# Side-chain swaps in a minibinder for glycine cleavage system H protein

The target is glycine cleavage system H protein from Ecdysozoa.

Target sequence: MDTYRVFRMMFLARLSSLSSVVLASSQRRYTKKHEWISVEDKVGIVGISEYALLGDIVYVELPEPDTELKAGDTAAAVESVKAASDVYSPVSGIVTARNTELEDKPALINKSCYEKGWIYKMTVKEPSELEELMDENAYKAFVKKEEEASH

Starting binder sequence: SLKETVKALFRTIVLMRRYVRQLEEDGGDGEYAELIKTLRKIIKTLKKITVPMYFEMERLEANQ

This is the structural model for those sequences.
């Protein structure tokens, strides 16, 4: 068995995994209240990050389709055993879809916050509003600063 | 059904929290402080009732 060949395969697999994470992270924008938005073709997908979560989510209040939202409007709400949070829209637009899986499986927000745990989709009426949101690096720094302040 | 009841109770909790938020914003000098305290106690009690019902719902569905 070629030890260098196995090691190289493991290293390349690890590097590919890191590349996928970096690409996904560079597409999302974040609010200070831990909402995220990912935009493709003028459609935004909205959710909340793991740093918003205070335990397993037991209930999600989803927005109605065709609801008009301004940036900062309450779009949804989440309840966990110990806590609750409103979900504020990161940008202005109109709700086009909601994640009905969360009606039966609200804990998907905890288990898969960036993939299966998305909350709603919306049009992006004012793309310039995205520029006011934090990118991945700014968000990581914000979360670190917030954690240091909470002790 | 149990599922519909649990959803209705959580929706009630969500709406009551929003009402409390509105009272906090409207009351500059703590004008609604006792009402807010009472509503928060009611919300806490409702959640103490609703969360066990949610887990019972989950248990029954897992056994189906």
């Amino acid at each position: 068995m070629d030890t260098y060949r196995v090691f190289r395969m493991m290293f390349l697999a690890r590097l590919s995994s890191l590349s996928s994470v970096v690409l996904a992270s560079s597409q999302r924008r974040y609010t200070k209240k831990h909402e995220w938005i990912s935009v493709e073709d003028k459609v935004g997908i909205v959710g909340i990050s793991e740093y918003a979560l205070l335990g397993d989510i037991v209930y999600v209040e989803l927005p109605e389709p065709d609801t008009e939202l301004k940036a900062g409007d309450t779009a949804a709400a989440v309840e966990s055993v110990k806590a609750a949070s409103d979900v504020y829209s990161p940008v202005s637009g109109i709700v086009t879809a909601r994640n009905t899986e969360l009606e039966d499986k609200p804990a998907l927000i905890n288990k898969s916050c960036y993939e299966k745990g998305w909350i709603y989709k919306m049009t992006v009426k004012e793309p310039s509003e995205l520029e006011e949101l934090m990118d991945e690096n700014a968000y990581k720094a914000f979360v670190k600063k917030e954690e240091e302040a909470s002790h | 059904s149990l599922k519909e009841t649990v959803k209705a109770l959580f929706r009630t909790i969500v709406l009551m929290r929003r009402y409390v938020r509105q009272l906090e914003e409207d009351g500059g000098d703590g004008e609604y402080a006792e009402l807010i305290k009472t509503l928060r106690k009611i919300i806490k009690t409702l959640k103490k009732i609703t969360v066990p019902m949610y887990f019972e719902m989950e248990r029954l569905e897992a056994n189906q």

However plausible they seem, all structures and binding effects described here are computed, not measured.

## 1. Binder positions 3 and 54

With Lys3 to Leu and Tyr54 to Glu, predicted affinity for the target falls sharply. On the binder's first helix, Leu3 cannot keep lysine's salt bridge to target Asp104. On the second, Glu54 still meets target Val58, but sets a charge against a nonpolar side chain. Either swap could be costly, and the starting design remains the reference.

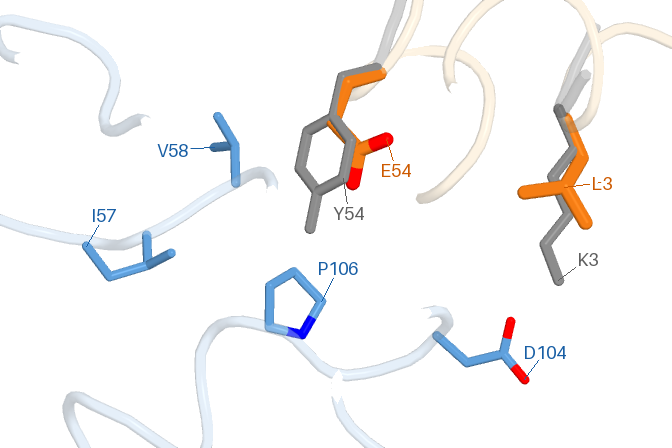
Lys3 to Leu and Tyr54 to Glu, with old side chains gray, new ones orange, and target Ile57, Val58, Asp104 and Pro106 blue. Here and below, any dashes link polar atoms that lie close in one sampled model; the discussion ignores those that don't recur across predictions.

## 2. Binder position 17

The Arg17 to Glu variant is predicted to engage the target far less strongly than the reference. Arg17, on the first helix, pairs with target Glu79 and rests against Ala84. The variant cannot be placed reliably on the target, plausibly because attraction to Glu79 has become repulsion.

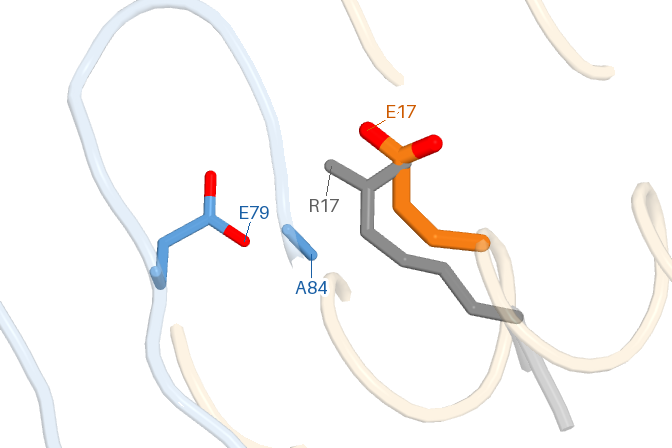
Arg17 to Glu, beside target Glu79 and Ala84.

## 3. Binder positions 3 and 54

Once Lys3 to Leu and Tyr54 to Met are made, the binder is expected to grip much more loosely than the reference. Met54 keeps the contact with target Val58, while the bridge from position 3 to target Asp104 again disappears. Gains elsewhere, including a hydrogen bond from binder Arg21 to target Thr74, do not compensate. Since the loss persists with an uncharged residue at 54, suspicion falls on Leu3, though it is not tested alone.

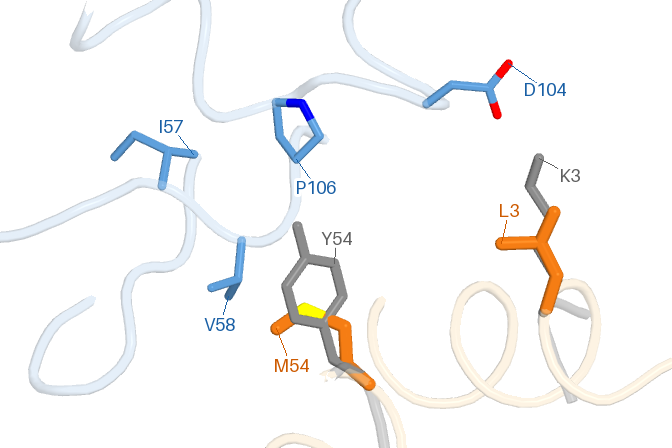
Lys3 to Leu and Tyr54 to Met, with target Ile57, Val58, Asp104 and Pro106.

## 4. Binder position 18

With Arg18 to Ala, predicted affinity stays about level, and the swap is not kept. This first-helix position loses its salt bridge to target Asp86, while binder Lys7 gains a hydrogen bond to the backbone of target Glu103. The bridge may be worth little, as is common for ion pairs exposed to water, or the new bond may offset it.

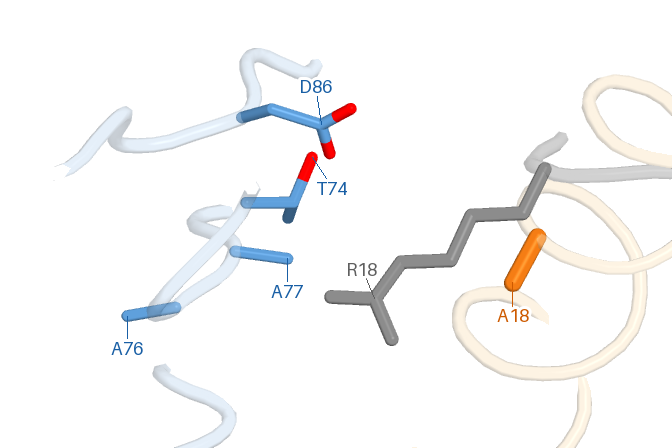
Arg18 to Ala, near target Thr74, Ala76, Ala77 and Asp86.

## 5. Binder positions 47 and 55

The variant with Lys47 to His and Phe55 to Gln is modelled as engaging less strongly than the reference. From the second helix, Lys47 bridges to target Glu79, hydrogen-bonds to the backbone of Ser80 and Ala83, and lies against Val81. The shorter, mostly neutral histidine retains only Ser80 and Val81. Binder Gln55 gives up phenylalanine's contact with target Val81, so both swaps may contribute.

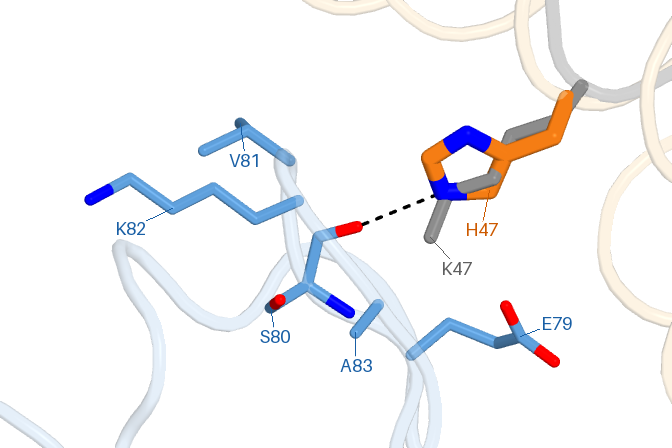
Lys47 to His, against target Glu79 through Ala83.

## 6. Binder positions 11 and 55

After Arg11 to Phe and Phe55 to Tyr, the predicted grip is looser than that of the reference. On the first helix, Phe11 merely grazes target Tyr59, where arginine pairs with target Glu61. Binder Arg18 takes over that pairing, but Val14 loses touch with target Ala77. Since Tyr55 preserves the contact with target Val81, position 11 is the likelier cause.

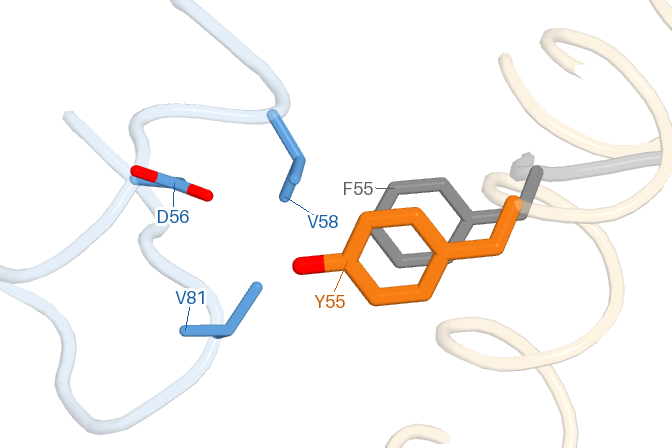
Phe55 to Tyr, with target Asp56, Val58 and Val81.

## 7. Binder positions 7 and 10

In the event of Lys7 to Arg and Phe10 to His, both on the first helix, affinity is expected to drop steeply. Arg7 turns glancing contacts into a backbone hydrogen bond with target Glu103 and a salt bridge with Asp104. His10 keeps phenylalanine's target neighbours, Val58, Tyr59 and Glu79, but binder Lys47 lets go of target Val81 and Ala83. The smaller, more polar ring probably suits this largely nonpolar patch poorly.

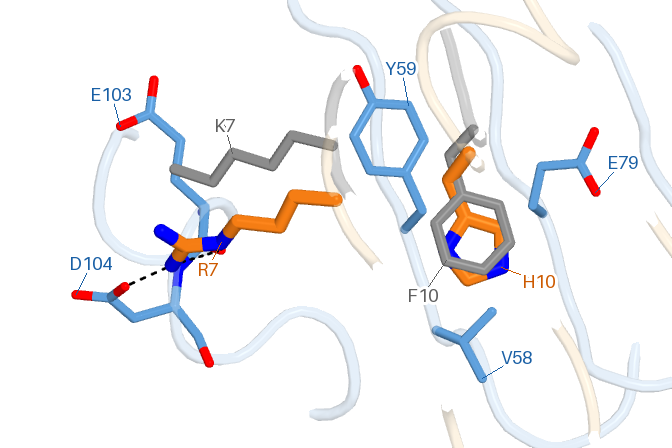
Lys7 to Arg and Phe10 to His, with target Val58, Tyr59, Glu79, Glu103 and Asp104.

## 8. Binder positions 7 and 54

The variant with Lys7 to Arg and Tyr54 to Phe is predicted to engage more strongly than the reference. Where lysine only brushes the surface, Arg7 lies along target Glu103 and forms a salt bridge with it. Phe54, lacking the hydroxyl, keeps target Val58 and adds Pro106, both suitable partners for a nonpolar ring. The credit cannot be divided, and both swaps pass into the new reference.

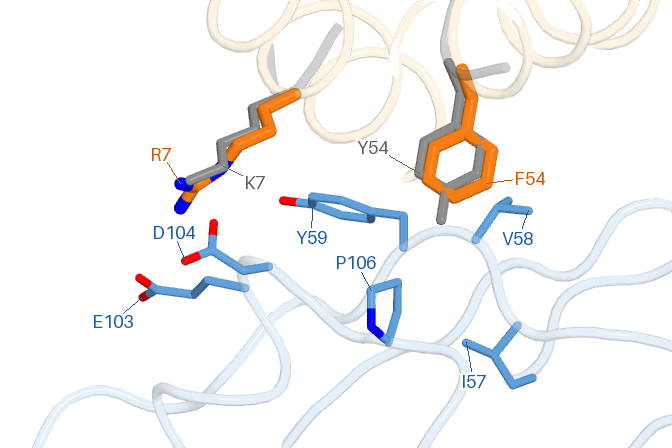
Lys7 to Arg and Tyr54 to Phe, with target Val58, Tyr59, Glu103, Asp104 and Pro106.

## 9. Binder positions 10 and 11

Once Phe10 to Glu and Arg11 to Leu are made, the computed grip is far looser than that of the reference. No dependable bound arrangement emerges. An acid replaces the ring beside target Val58, Tyr59 and Glu79, and target Glu61 loses its positive partner, so packing and charge complementarity probably suffer together.

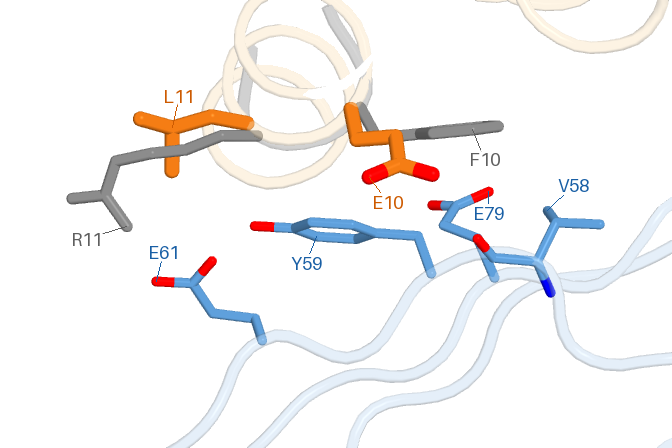
Phe10 to Glu and Arg11 to Leu, overlaid on the reference pose, with target Val58, Tyr59, Glu61 and Glu79.

## 10. Binder position 47

With Lys47 to Arg, predicted affinity decreases. Arginine keeps the bridge to target Glu79 and the bond to Ser80, but loses the Ala83 bond and the Val81 contact. Binder Arg7 also loses its bridge to target Glu103. Charge alone seems insufficient: lysine's compact ammonium group may fit this stretch of backbone better than a broad, flat guanidinium.

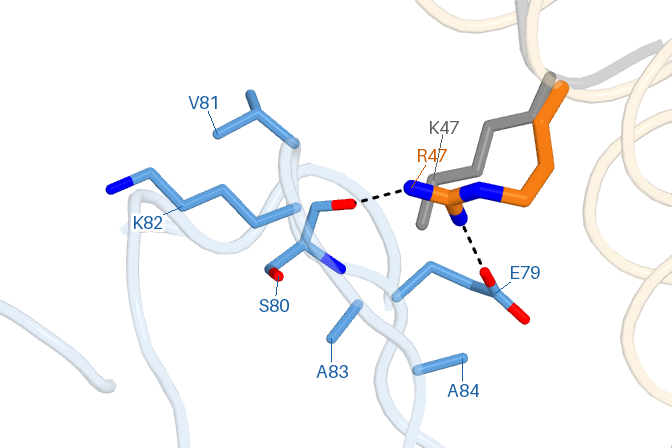
Lys47 to Arg, against target Glu79 through Ala84.

## 11. Binder position 51

The Val51 to Ile variant is predicted to engage about as strongly as the reference. Either side chain reaches target Val81 from the second helix. The extra carbon finds no new partner, and binder Phe54 slips away from target Pro106. The position appears to tolerate a little more bulk without rewarding it, and valine stays.

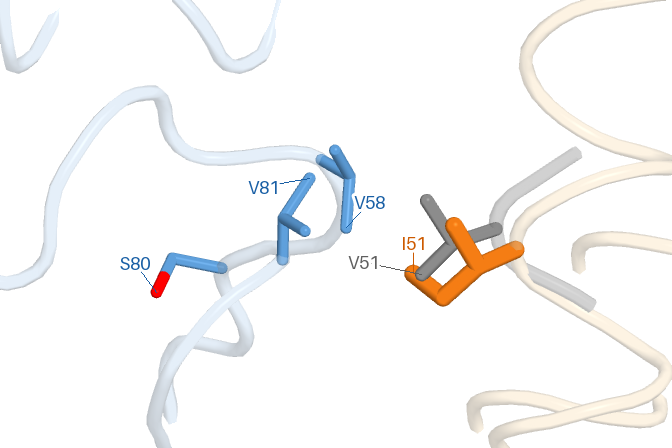
Val51 to Ile, near target Val58, Ser80 and Val81.

## 12. Binder positions 11 and 17

After Arg11 to Lys and Arg17 to Gln, the binder is expected to hold far more loosely than the reference. Lys11 only skims target Tyr59 and Glu61, leaving the latter to binder Arg18. Gln17 offers target Glu79 a neutral hydrogen bond in place of a salt bridge. Binder Arg7, Lys47 and Val51 also shed contacts, suggesting that the pair unsettles both helices.

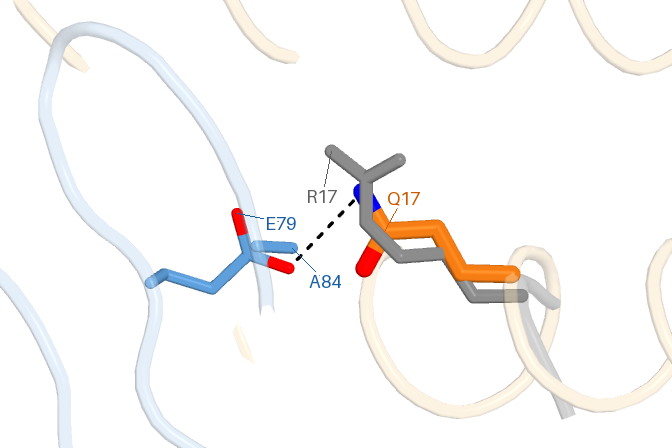
Arg17 to Gln, beside target Glu79 and Ala84.

## 13. Binder positions 3 and 17

With Lys3 to Asn and Arg17 to Thr, computed affinity falls a long way. These short, neutral residues forfeit the bridges to target Asp104 and Glu79, and Thr17 scarcely reaches target Ala84. Binder Lys47 loses its bond to target Ala83, while Arg18 gains a bridge to target Glu61. Lost charge and reach probably explain the result, though the share of each swap is unknown.

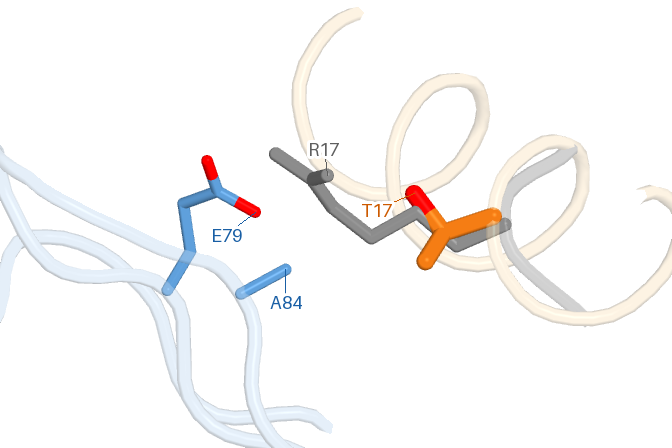
Arg17 to Thr, beside target Glu79 and Ala84.

## 14. Binder position 10

The Phe10 to Ala variant is modelled as engaging far less strongly than the reference, and its placement on the target is uncertain. A methyl group cannot cover target Val58, Tyr59 and Glu79 as the ring does. This swap isolates position 10 and introduces no charge, which suggests that the large nonpolar surface itself is what matters.

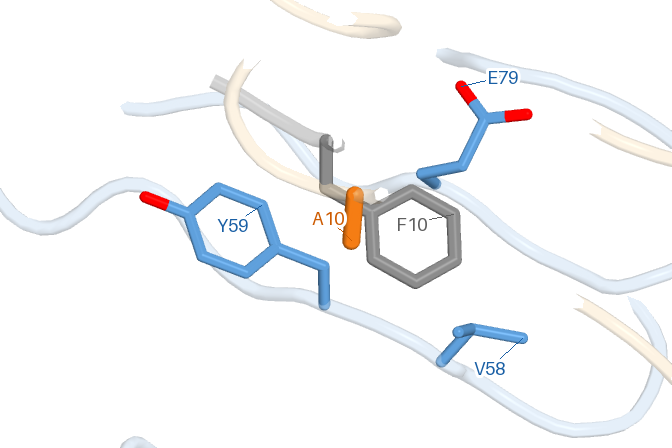
Phe10 to Ala, facing target Val58, Tyr59 and Glu79.

## 15. Binder positions 10 and 47

Once Phe10 to Val and Lys47 to Tyr are made, the predicted grip is much looser than that of the reference. Without a trustworthy model of the complex, only the old contacts offer clues. Valine is nonpolar but probably too small to span target Val58 and Tyr59, and tyrosine has no positive charge to offer target Glu79.

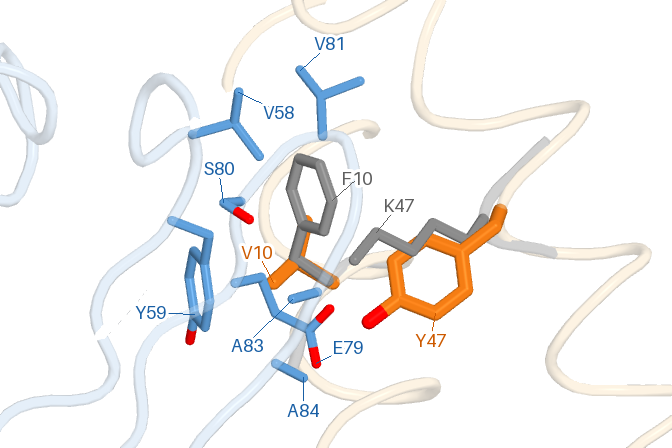
Phe10 to Val and Lys47 to Tyr, overlaid on the reference pose, with target Val58, Tyr59, Glu79, Ser80, Val81 and Ala83.

## 16. Binder positions 17 and 21

In the event of Arg17 to Ile and Arg21 to Leu, affinity is expected to decline severely. In the reference, these first-helix arginines pair with target Glu79 and Asp86, respectively. The variant finds no convincing binding geometry, presumably because hydrocarbon side chains cannot satisfy those carboxylates.

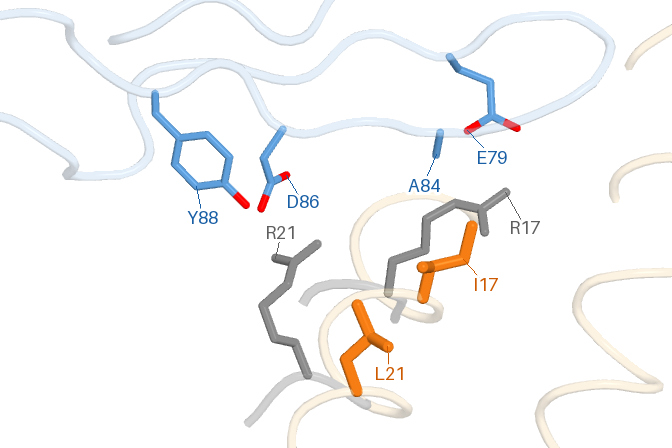
Arg17 to Ile and Arg21 to Leu, with target Glu79, Ala84, Asp86 and Tyr88.

## 17. Binder position 14

The Val14 to Ser variant is predicted to engage far less strongly than the reference. Midway along the first helix, valine nestles among target Tyr59, Glu61 and Ala77. Serine keeps the first two and hydrogen-bonds to Glu61, which binder Arg18 also reaches. However, target Ala77 is released, and binder Lys3 and Arg7 lose their bridges to target Asp104 and Glu103. A new hydrogen bond seems a poor exchange for nonpolar packing that may seat the whole helix.

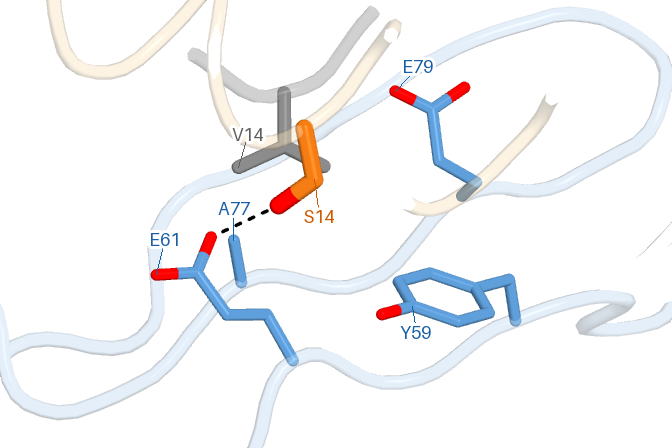
Val14 to Ser, among target Tyr59, Glu61, Ala77 and Glu79.

## 18. Binder position 18

Once Arg18 to Trp is made, the binder is expected to grip more tightly than the reference. Tryptophan trades the salt bridge with target Asp86 for a hydrogen bond and spreads over target Glu61, Thr74 and Ala77. Binder Arg17 now bridges to Asp86, and binder Arg21 bonds to Thr74. Since alanine here is about equal to arginine, the gain probably comes from the broad indole and these rearrangements, rather than from removing charge. This variant becomes the reference.

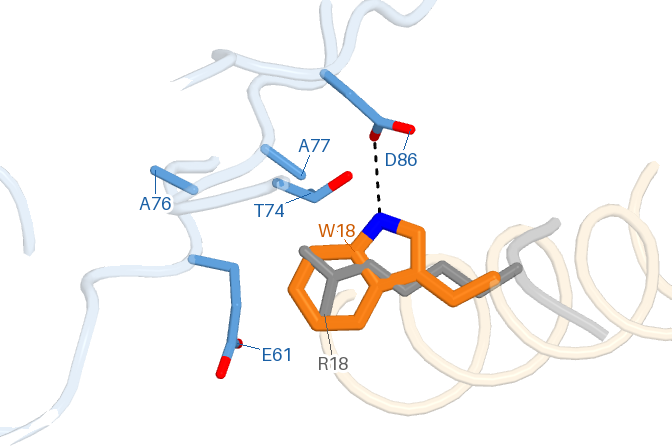
Arg18 to Trp, with target Glu61, Thr74, Ala76, Ala77 and Asp86.

## 19. Binder positions 7 and 18

With Arg7 to Trp and Trp18 to Ala, predicted affinity decreases, and neither swap is kept. Trp7 leans on target Tyr59 instead of bonding to the backbone of target Glu103. Ala18 makes no lasting contact, and the links just gained by binder Arg17 and Arg21 vanish, although Phe54 regains target Pro106. The result fits a useful role for Trp18, but leaves the separate effect of Trp7 unknown.

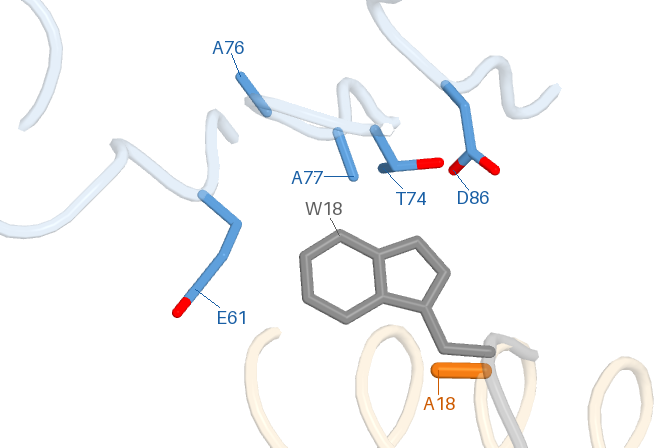
Trp18 to Ala, with target Glu61, Thr74, Ala76, Ala77 and Asp86.

## What the target asks of a binder

The best design by prediction is variant 18, which differs from the start by Lys7 to Arg, Arg18 to Trp and Tyr54 to Phe.

Final binder sequence: SLKETVRALFRTIVLMRWYVRQLEEDGGDGEYAELIKTLRKIIKTLKKITVPMFFEMERLEANQ

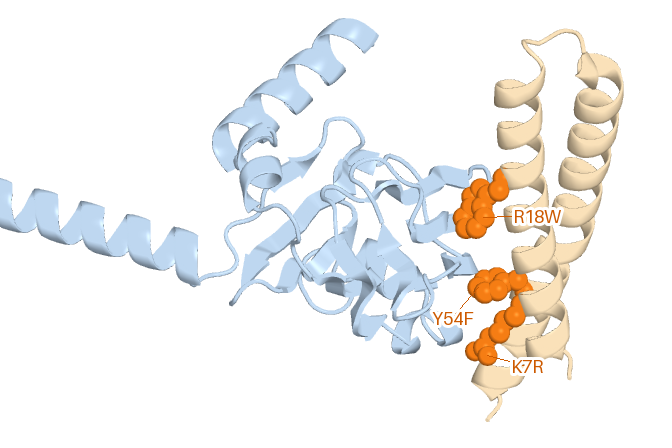
The final complex, with the target pale blue, the binder pale orange, and side chains that differ from the start as orange spheres.

The predictions favor a nonpolar centre ringed by positive charge. On the binder's first helix, single swaps support a large nonpolar ring at position 10, over target Val58 and Tyr59, and a compact nonpolar valine at 14. They also support arginine at 17, facing target Glu79, and tryptophan at 18, which combines broad packing with a hydrogen bond. On the second helix, lysine is preferred even to arginine at 47, where it serves both target Glu79 and the neighbouring backbone. Valine and isoleucine do about equally well at 51.

The remaining preferences rest on paired swaps and are less certain. They point to binder Lys3, Arg7, Arg11 and Arg21 opposite target Asp104, Glu103, Glu61 and Asp86, respectively, and to binder Phe54 and Phe55 against target Val58 and Val81.

The predictions disfavor smaller or more polar residues at binder positions 10 and 14, loss or reversal of the charge at 17, and casual exchanges between lysine and arginine. They favor adding surface where an existing side chain contributes little, as at position 18, while leaving these anchors intact.